A loop tyrosine, touched by several binder side chains at once, marks this site on a CdiI immunity protein domain-containing protein from Pseudomonas. The binder is a 78-residue minibinder.

Target sequence: MNKDYPKLQQFLSGYFNQDWVDEYSNADEVIANYLSEAPAETIELTKLELAKLIFANLPEPQLQNLLFLEIGCGYYYPHKWPSGTLWLNHIFRKLDKHSPNITK

Starting binder: MSKKELRRIIREDALEVAEQVAKILRREGLPDLANQALIIGEIAEMENERHRKVGRGLLFQIIEGAREKGIKIEVKIQ

A model of the two together, with the target as the first chain:
């Protein structure tokens, strides 16, 4: 378990699992499903951890090692994104724009 | 080659698949992606099961993404 990014790890490794490409047509569908299922409190913690990782400003090789090896994210984002930081910013914007049910 | 067969050969010998794919990718003018395939192949054969699972998934995605871009990738495991 990654101690610095536990909620981000649960999201990325759980939803982008080994076989996610069999259930989803693209990564944004995975993110949308996470947003439809996860509690609002969990999403807010994930957003905070995303911001923390983005602000760490890791060089791309170190960020890839963290995402693929330490966290275990099963999405090979470089096919679609020039860097992991750009993809992480994309995720953050999706989560930040999410309108939870009326109870939020 | 079907997605099911590709997954089978990756499970059988991910590093050999990665090496064959890397040679093809270099020939196609994609050396950075070829290097990535080799790194991911190494993750797919690590001792830890969690690493092996994520590595296999990533290798599958490297190959399928390249095929979607029109690169012909055929791999044979002995």
């Amino acid at each position: 378990m990654n101690k610095d990014y536990p909620k981000l790890q649960q999201f990325l490794s759980g939803y982008f699992n080994q076989d996610w490409v069999d259930e989803y047509s693209n990564a944004d569908e995975v993110i949308a499903n996470y947003l439809s299922e996860a509690p609002a409190e969990t999403i807010e913690l994930t957003k905070l951890e995303l911001a923390k990782l983005i602000f760490a400003n890791l060089p791309e090789p170190q960020l890839q090692n963290l995402l693929f090896l330490e966290i275990g994210c099963g999405y090979y984002y470089p096919h679609k994104w020039p860097s992991g930081t750009l993809w992480l910013n994309h995720i953050f914007r999706k989560l930040d724009k999410h309108s939870p049910n009326i109870t939020k | 080659m079907s997605k099911k067969e590709l997954r089978r050969i990756i499970r059988e010998d991910a590093l050999e698949v990665a090496e064959q794919v890397a040679k093809i990718l270099r020939r196609e003018g994609l050396p950075d992606l070829a290097n990535q395939a080799l790194i991911i192949g190494e993750i797919a054969e690590m001792e830890n099961e969690r690493h092996r699972k994520v590595g296999r998934g990533l290798l599958f995605q490297i190959i399928e993404g390249a095929r979607e871009k029109g690169i012909k990738i055929e791999v044979k495991i002995q």

That tyrosine is the target's Y76, and binder helices 3 and 4 lie against it and its neighbours. All structures and outcomes here come from computation, not experiment. Every edit is to the binder, and each variant is compared with the working design, the best so far.

## Variant 1

Q: What does R50Y/L58Q do in helix 4?

A: It is predicted to be very harmful, and no reliable bound arrangement emerges. R50 donated a hydrogen bond to the backbone of target I71, while L58 nestled against target F68, G74, Y75 and Y76. Polar glutamine probably suits that greasy spot poorly, but either edit could be responsible.

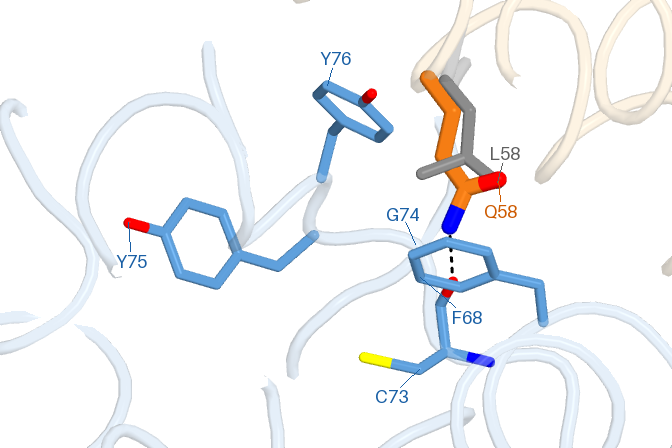
L58Q beside target F68 and C73 to Y76, with the old side chain gray, the new one orange and target residues blue. In every panel, a dashed line is a polar contact in that particular model; only those that persist from model to model count as bonds in the text.

## Variant 2

Q: How does E42K, a charge reversal in helix 3, fare?

A: It brings a predicted gain and enters the working design. Neither side chain keeps in touch with the target, so contacts do not explain this.

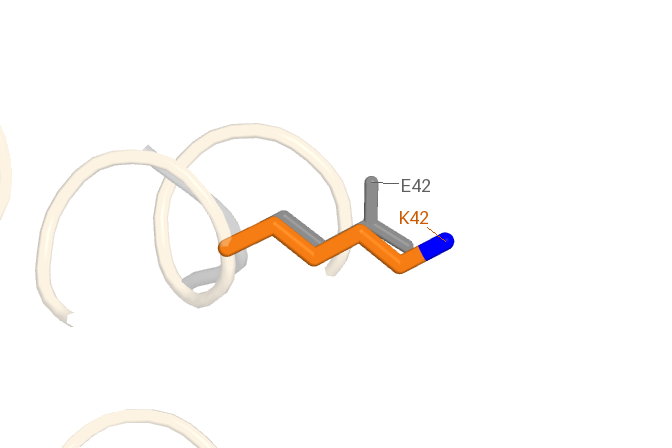
E42K, with no target residue near enough to draw.

## Variant 3

Q: Does the loop edit I77V matter?

A: It is predicted to be neutral and is not adopted. Neither isoleucine nor the smaller valine engages the target.

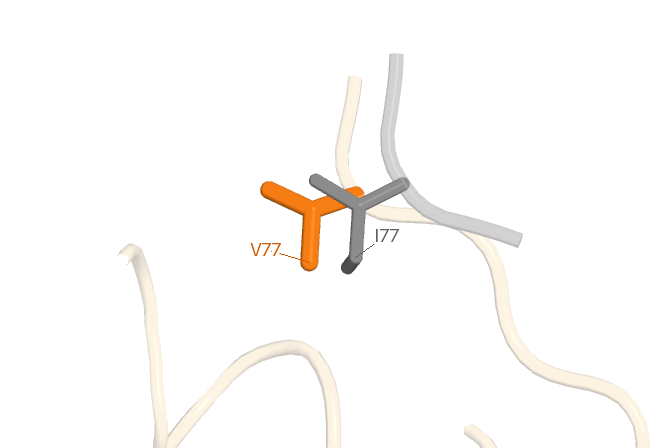
I77V, with no target residue in drawing range.

## Variant 4

Q: What about E16K/I39E, in helices 2 and 3?

A: The pair is predicted to be beneficial, and both edits stay. Neither position makes a lasting target contact before or after, leaving the cause and each edit's share unknown.

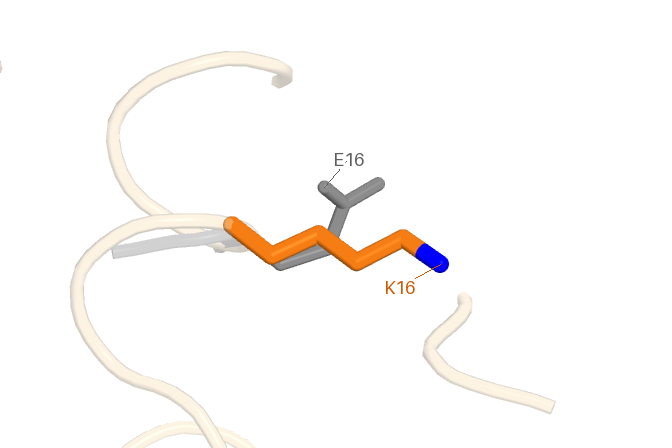
E16K, with no target residue close enough to show.

## Variant 5

Q: What follows from H51Y in helix 4?

A: A large predicted loss, so histidine stays. H51 rested against target L69 and hydrogen-bonded to its backbone, whereas tyrosine only grazes it. The larger ring may fit badly here.

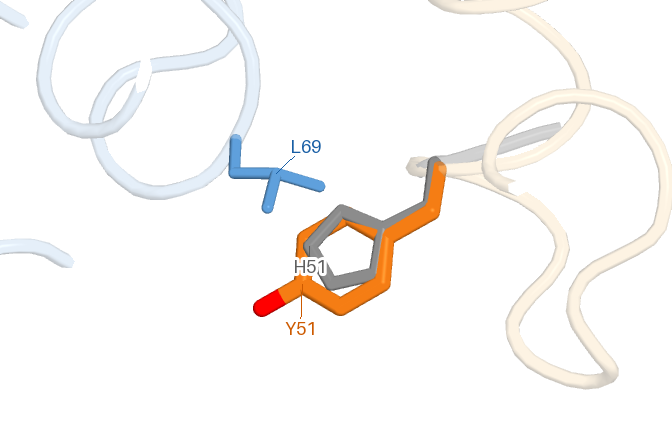
H51Y next to target L69.

## Variant 6

Q: How does helix 1 respond to R7Y?

A: The variant is predicted to bind more weakly and is dropped. R7 formed a salt bridge with target D22. Uncharged tyrosine merely brushes target V21 and D22, so the missing charge pair is the likely cost.

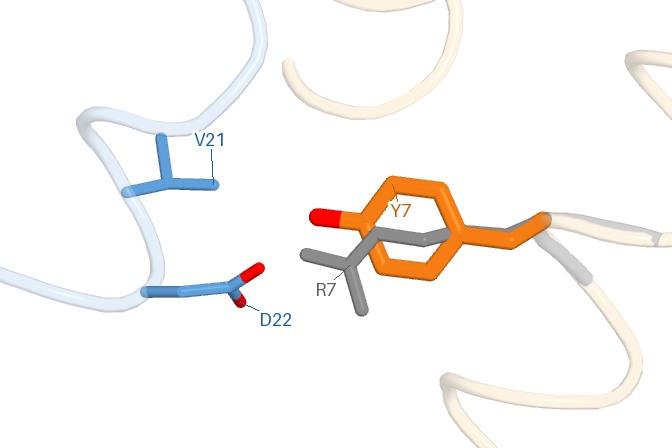
R7Y near target V21 and D22.

## Variant 7

Q: What happens with R7F/L33E/I40V?

A: It is predicted to be highly damaging and is discarded. All three positions lose their hold: R7 on target D22, L33 on target Y76 and H79, and I40 on target Y76. Hydrogen bonds from binder Q36 to Y76 and from the binder I62 backbone to H79 also vanish. Removing both a charge pair and nonpolar cover plausibly hurts, though the blame cannot be divided.

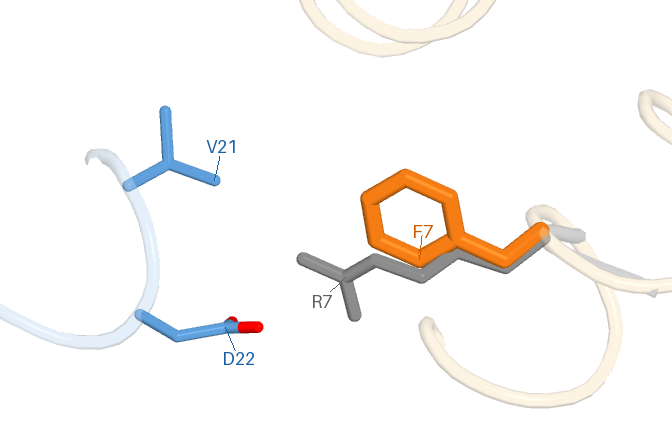
R7F near target V21 and D22.

## Variant 8

Q: Where does I40V/V54K/L58F lead?

A: To a large predicted loss, and it is set aside. V40 still meets target Y76, and F58 keeps leucine's partners. Where V54 touched only target G72, lysine bonds to that backbone and also reaches C73 and G74. Elsewhere some contacts form, but binder L33 and Q36 lose interactions with target Y76, and binder I43 leaves target L69. The added bulk may displace helix 3.

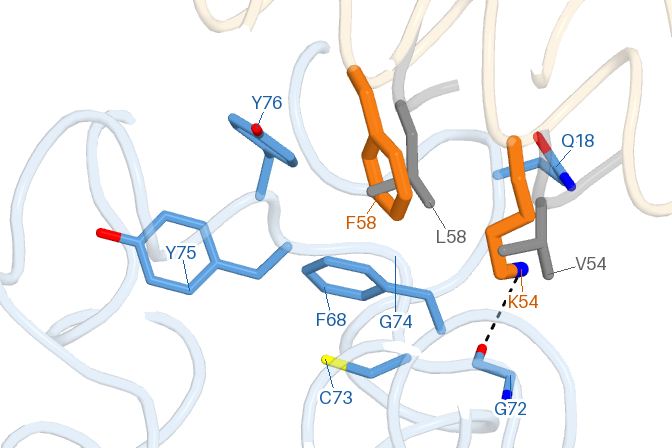
L58F and V54K among target Q18, F68 and G72 to Y76.

## Variant 9

Q: What is the effect of L33F/H51K/I77V?

A: It is predicted to be advantageous and becomes the working design. F33, in helix 3, keeps leucine's contacts with target Y76 and H79 and adds P78, ring-shaped partners that suit an aromatic side chain. K51 leans on target L69 without histidine's hydrogen bond, and V77 remains uninvolved.

Binder Q36 gains contact with target Q64, and binder I43 with target F68, while binder R50 and I62 lose hydrogen bonds. F33 is a plausible source of the gain, but it is not tested alone.

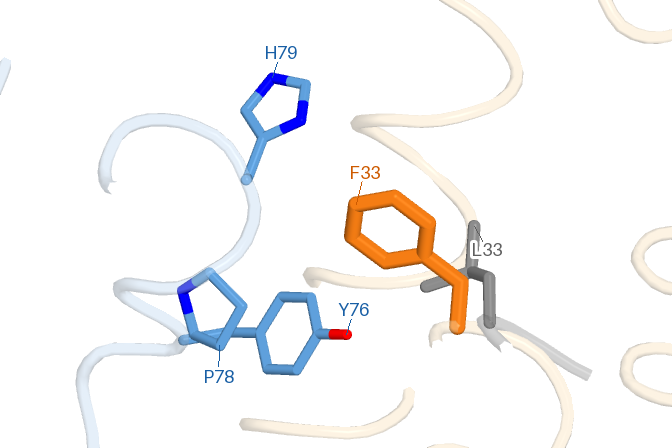
L33F against target Y76, P78 and H79.

## Variant 10

Q: What does L58Y do by itself?

A: It is predicted to be strongly deleterious, so leucine remains. Tyrosine keeps the old partners and adds a hydrogen bond to the backbone of target C73. However, binder Q36, I40 and M46 lose contact with target Q64, F68 and L69, respectively. The ring may wedge helix 3 away.

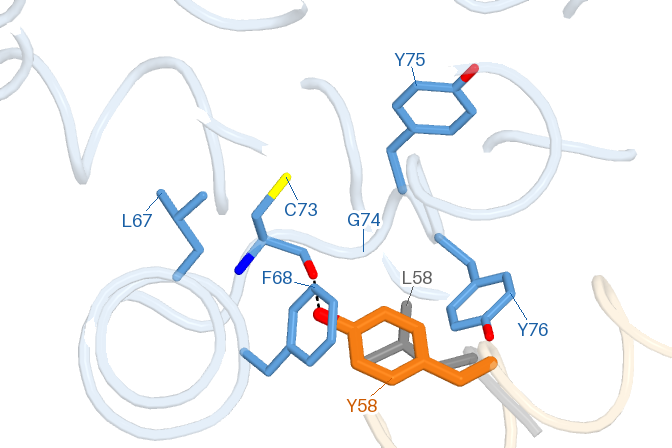
L58Y among target L67, F68 and C73 to Y76.

## Variant 11

Q: And L58F, the same ring without the hydroxyl?

A: This variant is predicted to bind far more weakly and is rejected. F58 adds target C73 to leucine's partners, and binder R50 regains its backbone bond. Yet binder F33 slips off target Y76 and P78, and binder Q36 off target Q64. Both aromatic replacements thus suggest a problem of size or shape.

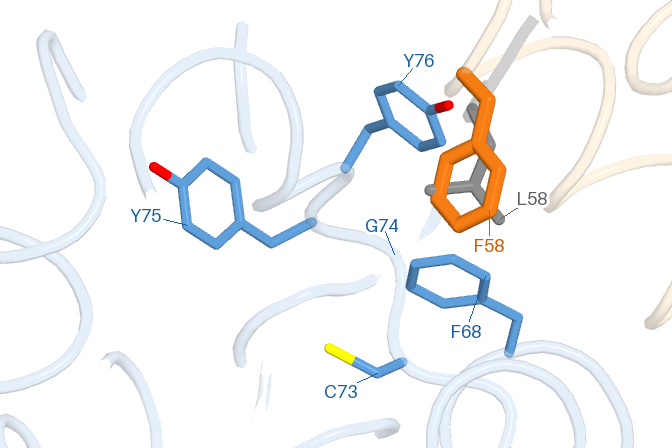
L58F among target F68 and C73 to Y76.

## Variant 12

Q: What comes of reversing a helix 4 charge with R50E?

A: The edit is predicted to be harmless, with no advantage, and is not kept. R50 has no stable target partner in this working design, and glutamate finds none either.

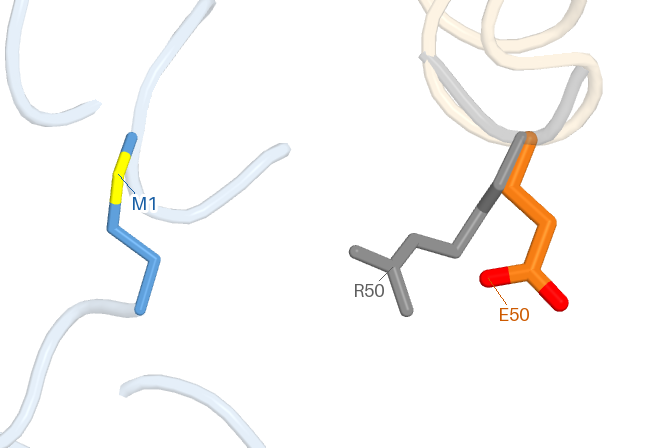
R50E with target M1.

## Variant 13

Q: What does G65Y change in helix 4?

A: It is predicted to be tolerated, without benefit, so glycine stays. G65 only skimmed target H79, while tyrosine lies against both H79 and Y76. There seems to be room here, but added contact need not mean improvement.

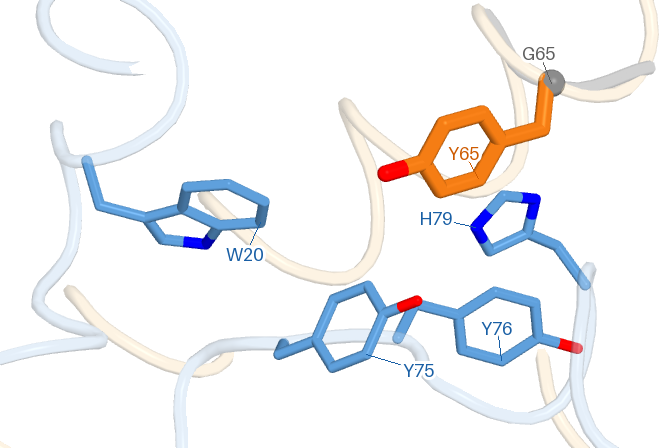
G65Y near target W20, Y75, Y76 and H79.

## Variant 14

Q: How does K53N/Q61V/K69L, all in helix 4, turn out?

A: It is predicted to be severely damaging, yields no dependable complex and is dropped. Binder K53 had touched target Q18, and binder K69 had grazed target H79. Q61 lay against target W20, V21 and Y76 and hydrogen-bonded to the backbone of G74 and Y76. Valine's side chain cannot make such bonds, so Q61V is the main suspect, though not isolated.

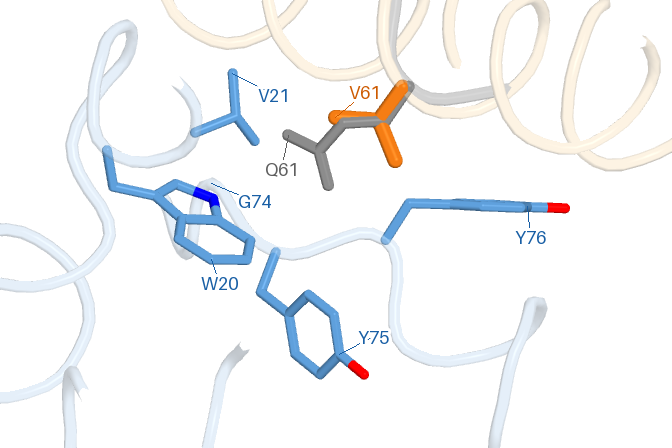
Q61V, laid onto the earlier design's pose, near target W20, V21 and G74 to Y76.

## Variant 15

Q: What results from F33H/V54F/G65K?

A: A large predicted loss, and none of the edits is kept. H33 retains phenylalanine's partners and hydrogen-bonds to target Y76. F54 spreads from target G72 to S13, N17, Q18, C73 and G74, and K65 settles against target H79. Further hydrogen bonds appear, while binder I40 leaves target F68. These mostly richer contacts do not explain the outcome.

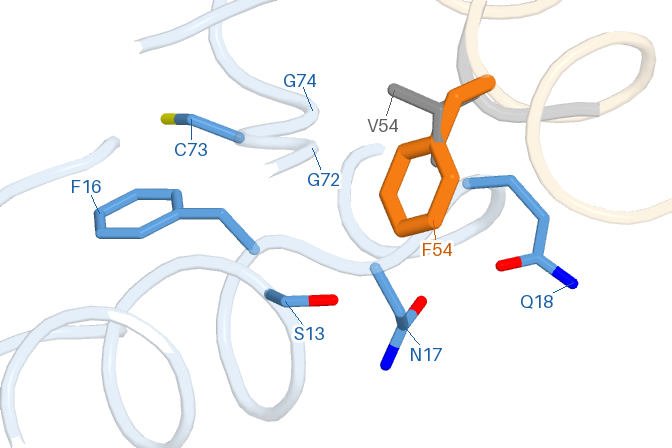
V54F among target S13, F16 to Q18 and G72 to G74.

## Variant 16

Q: What does I43T/Q61M/G65A do?

A: It is predicted to be very harmful, gives no trustworthy binding mode and is discarded. Threonine shortens a helix 3 side chain that covered target F68 and L69, and methionine lacks the amide with which Q61 gripped the target backbone. G65 had hardly any contact to lose. Losing that amide may again matter, but the edits cannot be separated.

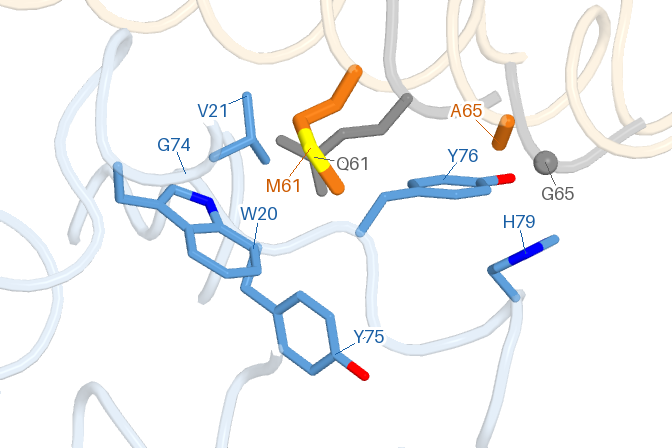
Q61M and G65A near target W20, V21, G74 to Y76 and H79.

## The final design

The best design overall is variant 9, which carries E16K/L33F/I39E/E42K/H51K/I77V. It is predicted to bind much more tightly than the start, with a confidently modelled interface.

Final binder: MSKKELRRIIREDALKVAEQVAKILRREGLPDFANQALEIGKIAEMENERKRKVGRGLLFQIIEGAREKGIKIEVKVQ

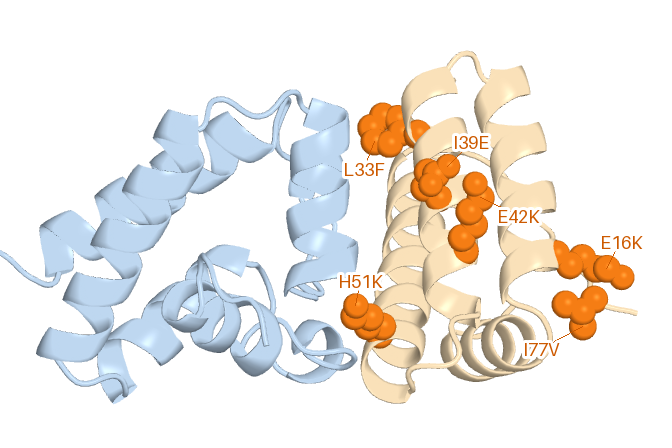
The whole final complex, with the target pale blue, the binder pale orange and side chains that differ from the start as orange spheres.

## What this target wants

The predictions favor close nonpolar cover over the target's F68, L69 and Y76. Binder L58 is central, supported by I40, I43, M46 and I62, and phenylalanine at binder position 33 appears to suit target Y76, P78 and H79.

Among polar contacts, they favor keeping binder R7 opposite target D22 and, on less direct evidence, binder Q61 against the backbone of target G74 and Y76. Binder Q36 adds a hydrogen bond to Y76. Binder positions 50, 65 and 77 tolerate the single edits tried.

The predictions argue against aromatic rings at binder position 58 and tyrosine at 7 or 51. Enlarging binder V54 also calls for caution, although it is tried only alongside other edits. Extra local contacts are a poor guide here, especially when helix 3 loses part of its hold in exchange.